# Designing a minibinder for methylated-DNA--[protein]-cysteine S-methyltransferase

Target sequence: MARELRSKSFDEKVWLKLKEIPYGRVTTYKAIAIALGKPNAARAVGNACRKNPSAPDVPCHRVVKSNGGLGGYAKGPKRKKLLLQSEGVEIKNGVVENFYKILLKPRHI

Starting binder: DTDERMKRLRRELERIVREAKNKEEAERRIKEVLKRKREEGGEDAEEIVEILMWPYMKYYPIIKKLLQQ

All structures and all effects on binding were computed, not measured.

## Mutant 1: E50M+L52V

In the binder's third helix, E50 formed a salt bridge with target R79, and L52 lay against target S86. Replacing both was predicted to diminish binding greatly. No reliable complex emerged, perhaps because methionine cannot pair with arginine's charge and valine is shorter and less suited to helices.

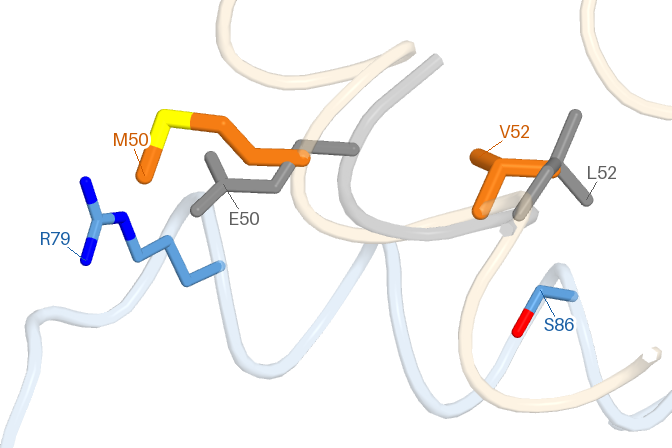
E50M and L52V near target R79 and S86, with old side chains gray, new ones orange and target residues blue. These views use one predicted model apiece and draw its polar contacts as dashes; some don't hold up in repeat predictions, and the text doesn't count them.

## Mutant 2: M6F+Y59F

Binder M6, in helix 1, touched target L82, while Y59, in helix 3, met target Y23 and hydrogen-bonded to R62. Predicted binding fell sharply, and the binder's placement became uncertain. Phenylalanine lacks tyrosine's hydroxyl and is more rigid than methionine; either difference could have mattered.

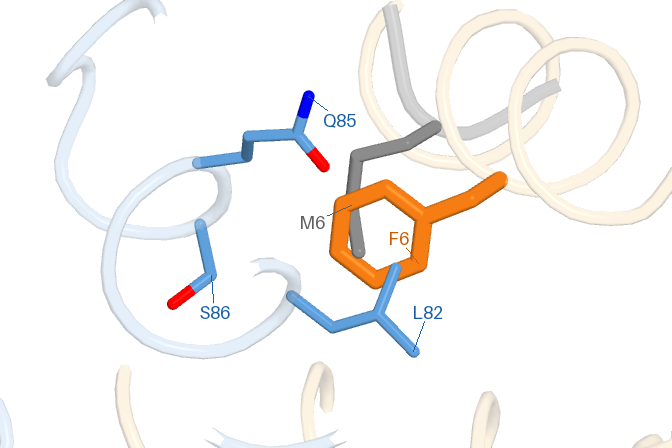
M6F beside target L82, Q85 and S86.

## Mutant 3: D44F+E50D

The binder's loop residue D44 paired with target K78, as E50 did with R79. This mutant was predicted to diminish binding severely and gave no trustworthy arrangement. Removing one acid and shortening the other plausibly weakened the match to this basic patch.

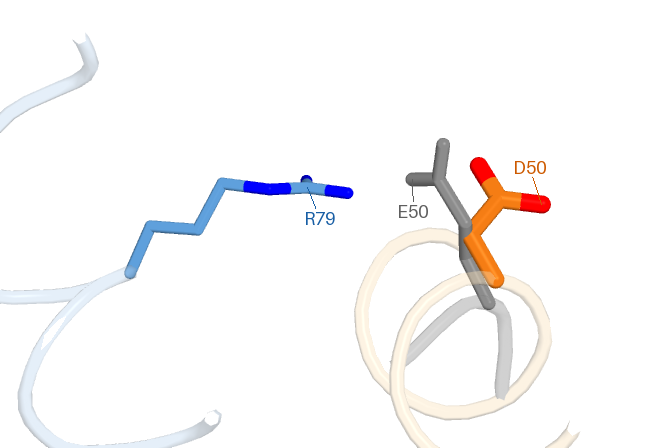
E50D near target R79.

## Mutant 4: D3K+I63L

D3, in the binder's first helix, made a salt bridge to target K81 and a hydrogen bond to Q85; I63, in helix 3, touched target Y23. The replacements were predicted to diminish binding. The binder shifted, bringing K3 against target G88 and E90, while L63 found no lasting partner. Repulsion from K81 may have contributed.

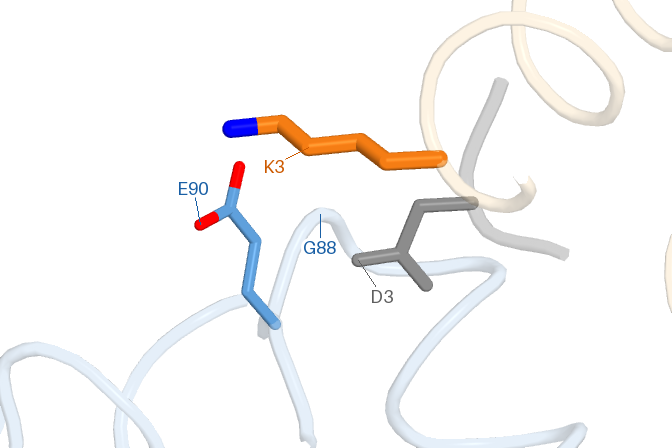
D3K near target G88 and E90, with the old binder overlaid on the new pose.

## Mutant 5: R18A+W54H

Binder R18, in helix 1, had no consistent target contact. W54, in helix 3, touched target P56, H61 and L83 and hydrogen-bonded to D57. The pair was predicted to boost binding, and this became the best design so far. A18 remained out of contact and H54 only grazed D57, so the contacts did not explain the gain.

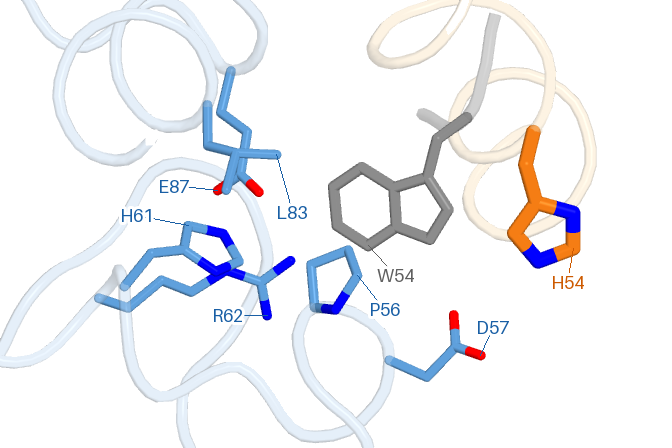
W54H among target P56, D57, H61 and L83.

## Mutant 6: M6L+Y56F

In the best design so far, M6 lay against target L82 and S86, and Y56, in helix 3, brushed target Y23. Predicted binding diminished with these replacements. L6 kept both partners and added Q85, while F56 skimmed S86 instead of Y23. These small changes offered no clear explanation.

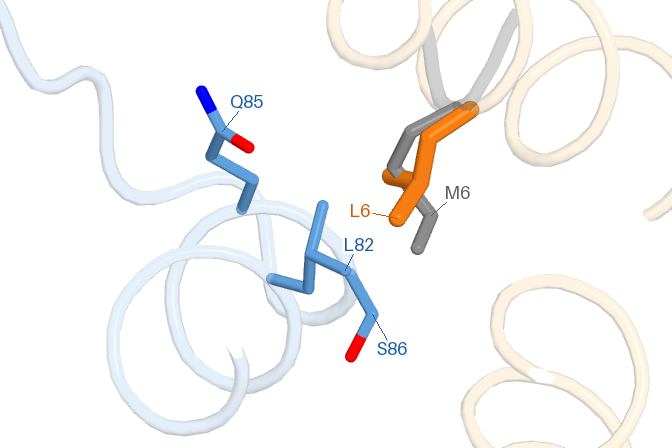
M6L beside target L82, Q85 and S86.

## Mutant 7: I51L+Y59R

Binder I51, in helix 3, nestled among target R79, L82 and L83, and Y59 engaged Y23 and R62. A large loss of binding was predicted, with no dependable docking. Leucine's different branching may have fitted poorly, or the new arginine may have repelled target R62.

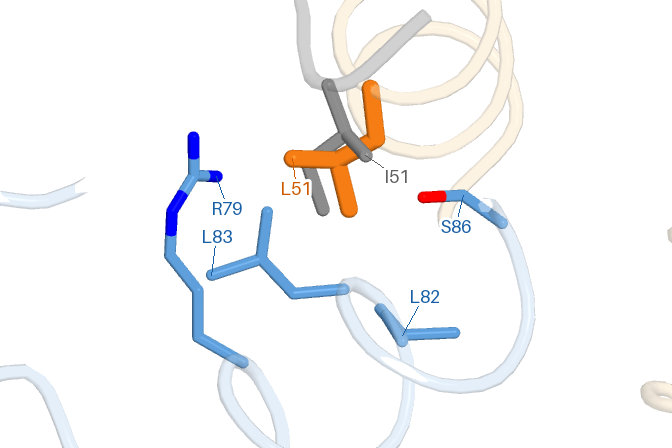
I51L among target R79, L82, L83 and S86.

## Mutant 8: R10T+E47W

R10, in binder helix 1, hydrogen-bonded to the backbone of target S86 and touched S86 and G88. E47, in helix 3, paired with target R79 and contacted L82. The mutant was predicted to diminish binding markedly, leaving its position unresolved. Threonine probably lacked arginine's reach, and tryptophan may have been too bulky.

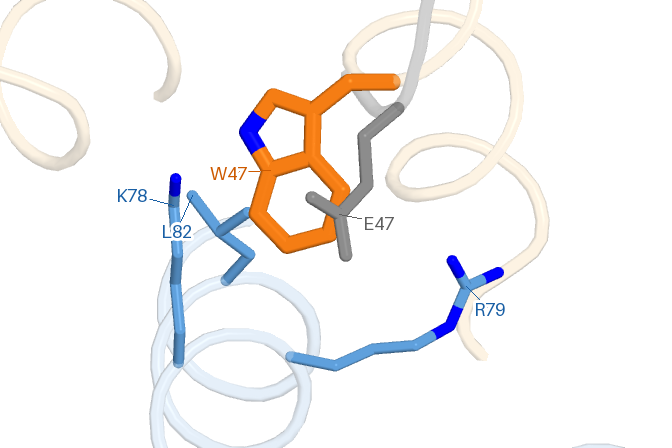
E47W near target K78, R79 and L82, with the mutant overlaid on the earlier design's pose.

## Mutant 9: E50K+L52E

Binder E50 still paired with target R79, and L52 rested on S86. Modelled binding dropped steeply, and no convincing complex formed. Lysine would face a like charge in R79, while glutamate would put a charge where a nonpolar side chain had fitted.

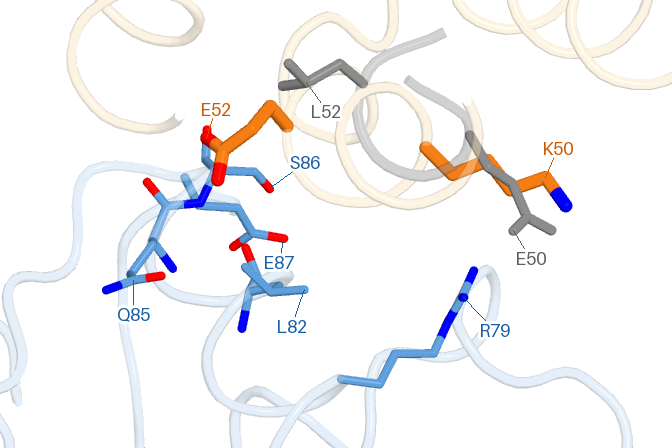
E50K and L52E near target R79 and S86, with the mutant overlaid on the earlier design's pose.

## Mutant 10: Y59F+I63F

Binder Y59 and I63 both touched target Y23, and Y59 also hydrogen-bonded to R62. Two phenylalanines here were predicted to diminish binding greatly. Neither held a target contact, and binder K58 lost its bonds to target D57, although H54 gained contact with P56. Both mutants containing Y59F had fared badly, suggesting a role for the hydroxyl without isolating it.

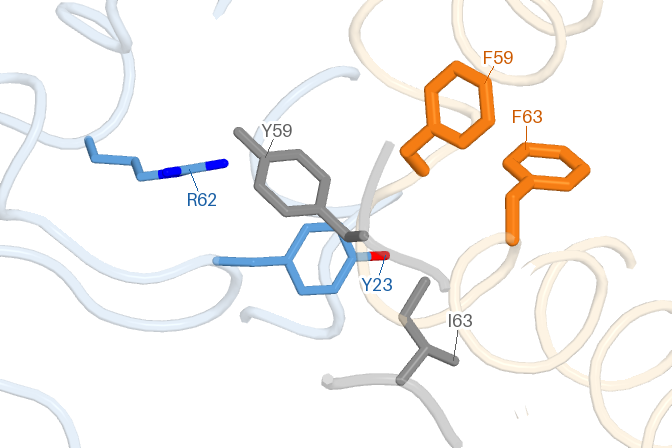
Y59F and I63F near target Y23 and R62.

## Mutant 11: D3N+L52F

Binder D3 bonded to target K81 and Q85, while L52 touched S86. Predicted binding was essentially preserved, and the replacements were not kept. N3 lost the salt bridge but hydrogen-bonded to Q85 and the backbone of target I91, possibly compensating. F52 still met S86, suggesting room for a larger nonpolar group.

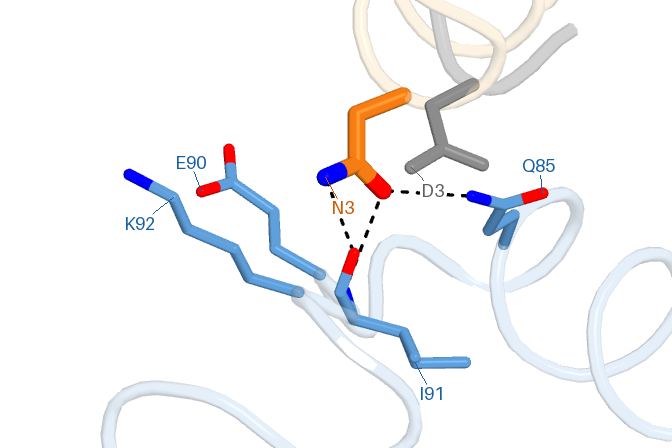
D3N near target Q85 and I91, with the old binder overlaid on the new pose.

## Mutant 12: D3Y+H54N

D3 linked the binder to target K81 and Q85, whereas H54 only grazed target D57. Replacing them was predicted to diminish binding drastically, and the complex could not be modelled reliably. Tyrosine may have been too large for a site that accepted aspartate and asparagine, though H54N could also have been responsible.

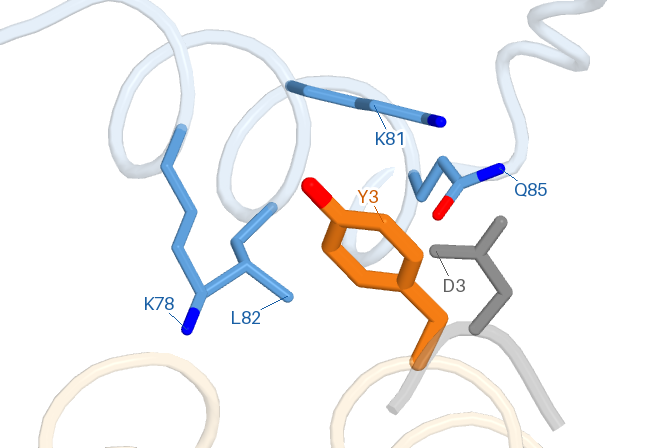
D3Y near target K78, K81, L82 and Q85.

## Mutant 13: R10Y+Y59M

Binder R10 reached target S86 and G88, and Y59 met Y23 and R62. Computed binding suffered a major decline, with no settled placement. The hydrogen bonds to the S86 backbone and to R62 may both have been lost.

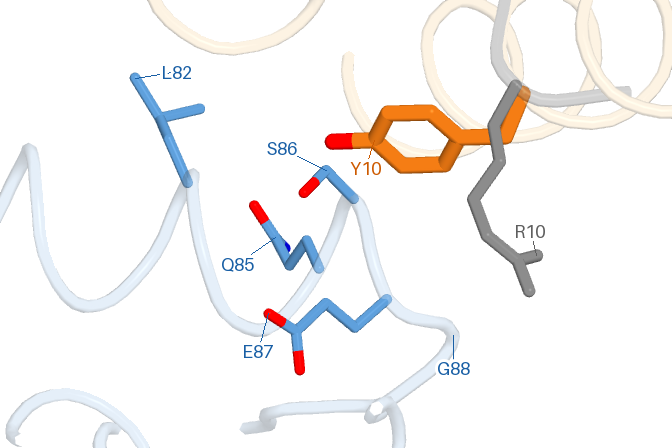
R10Y near target Q85, S86, E87 and G88.

## Mutant 14: M6L+P55T

Binder M6 touched target L82 and S86. P55, in helix 3, had met target Y23 in the starting design but no longer had a steady partner. This combination was predicted to boost binding greatly and became the best design so far.

L6 lay against L82 and Q85, while T55 touched S86 and hydrogen-bonded to it. Binder H54 settled against target P56 and D57, and K58 traded its hydrogen bond to the D57 backbone for side-by-side contact. Threonine's hydroxyl and the removal of a helix-distorting proline may both have helped. M6L had accompanied a loss in mutant 6, which pointed toward P55T, but neither was tested alone.

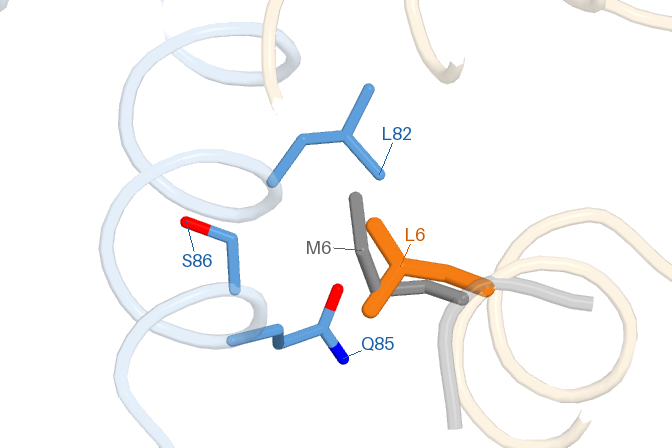
M6L beside target L82, Q85 and S86.

## Mutant 15: I63M+L66P

Binder I63 and L66, late in helix 3, both rested against target Y23. The replacements were predicted to diminish binding substantially. M63 kept its contact, but P66 did not; elsewhere, binder R10 gained a hydrogen bond to Y23 and E47 lost some contact with target R79. Proline may have disrupted the helix end.

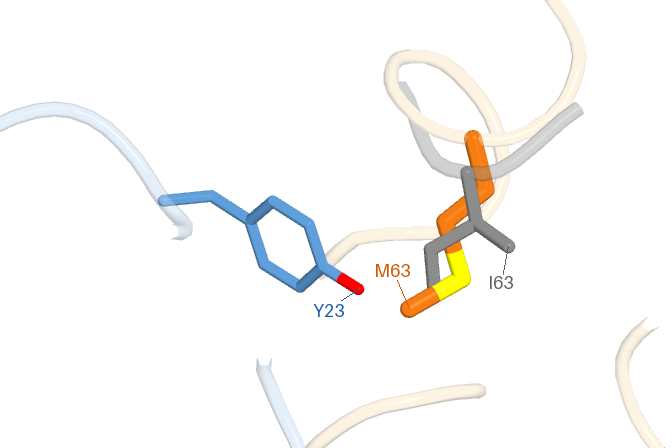
I63M beside target Y23.

## Mutant 16: K7L+E47L

K7, in binder helix 1, brushed target E90, while E47 touched target R79 and L82 and formed a salt bridge with R79. A boost in binding was predicted, and both replacements were kept. L7 only skimmed Q85, whereas L47 lay against K78, R79 and L82. Covering L82 and the hydrocarbon stems of the basic residues may have outweighed the lost bridge, with less bulk than the tryptophan of mutant 8.

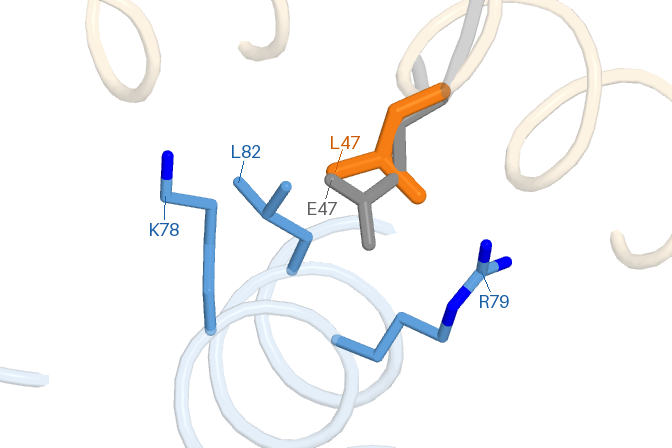
E47L against target K78, R79 and L82.

## The resulting design

The best design overall carried M6L+K7L+R18A+E47L+W54H+P55T and was predicted, with a confidently modelled interface, to bind far better than the starting binder.

Final sequence: DTDERLLRLRRELERIVAEAKNKEEAERRIKEVLKRKREEGGEDAELIVEILMHTYMKYYPIIKKLLQQ

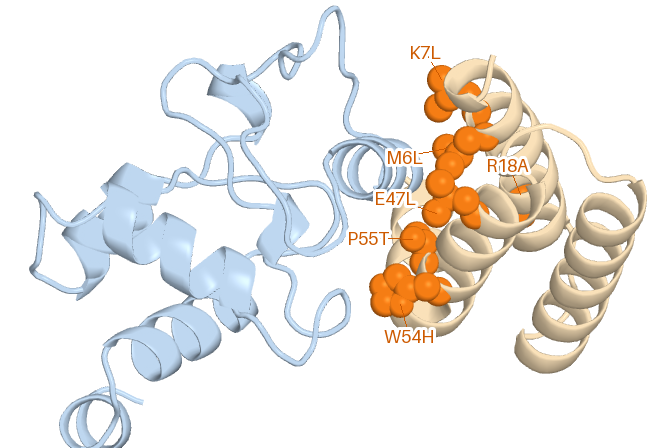
The final complex, with the target pale blue, the binder pale orange and side chains that differ from the start shown as orange spheres.

## What this target wants from a binder

Because replacements came in pairs, preferences at single positions remain inferences. The predictions favored medium-sized nonpolar side chains around target L82 and L83, supplied by binder L6, L47 and I51. Target S86 was met by binder L52, the hydroxyl of T55 and the long reach of R10.

At the basic patch, the favored design kept acids: binder D44 for target K78, E50 for R79 and D3 for K81, although asparagine appeared acceptable at position 3. Binder H54 and the positive K58 met target D57. Binder Y59 hydrogen-bonded to target R62 and, with the nonpolar I62, I63 and L66, covered Y23.

The predictions disfavored mutants that replaced R10, E50 or Y59, placed positive charge opposite the target's basic residues, put large aromatics at binder positions 3, 6 or 47, or introduced proline into helix 3.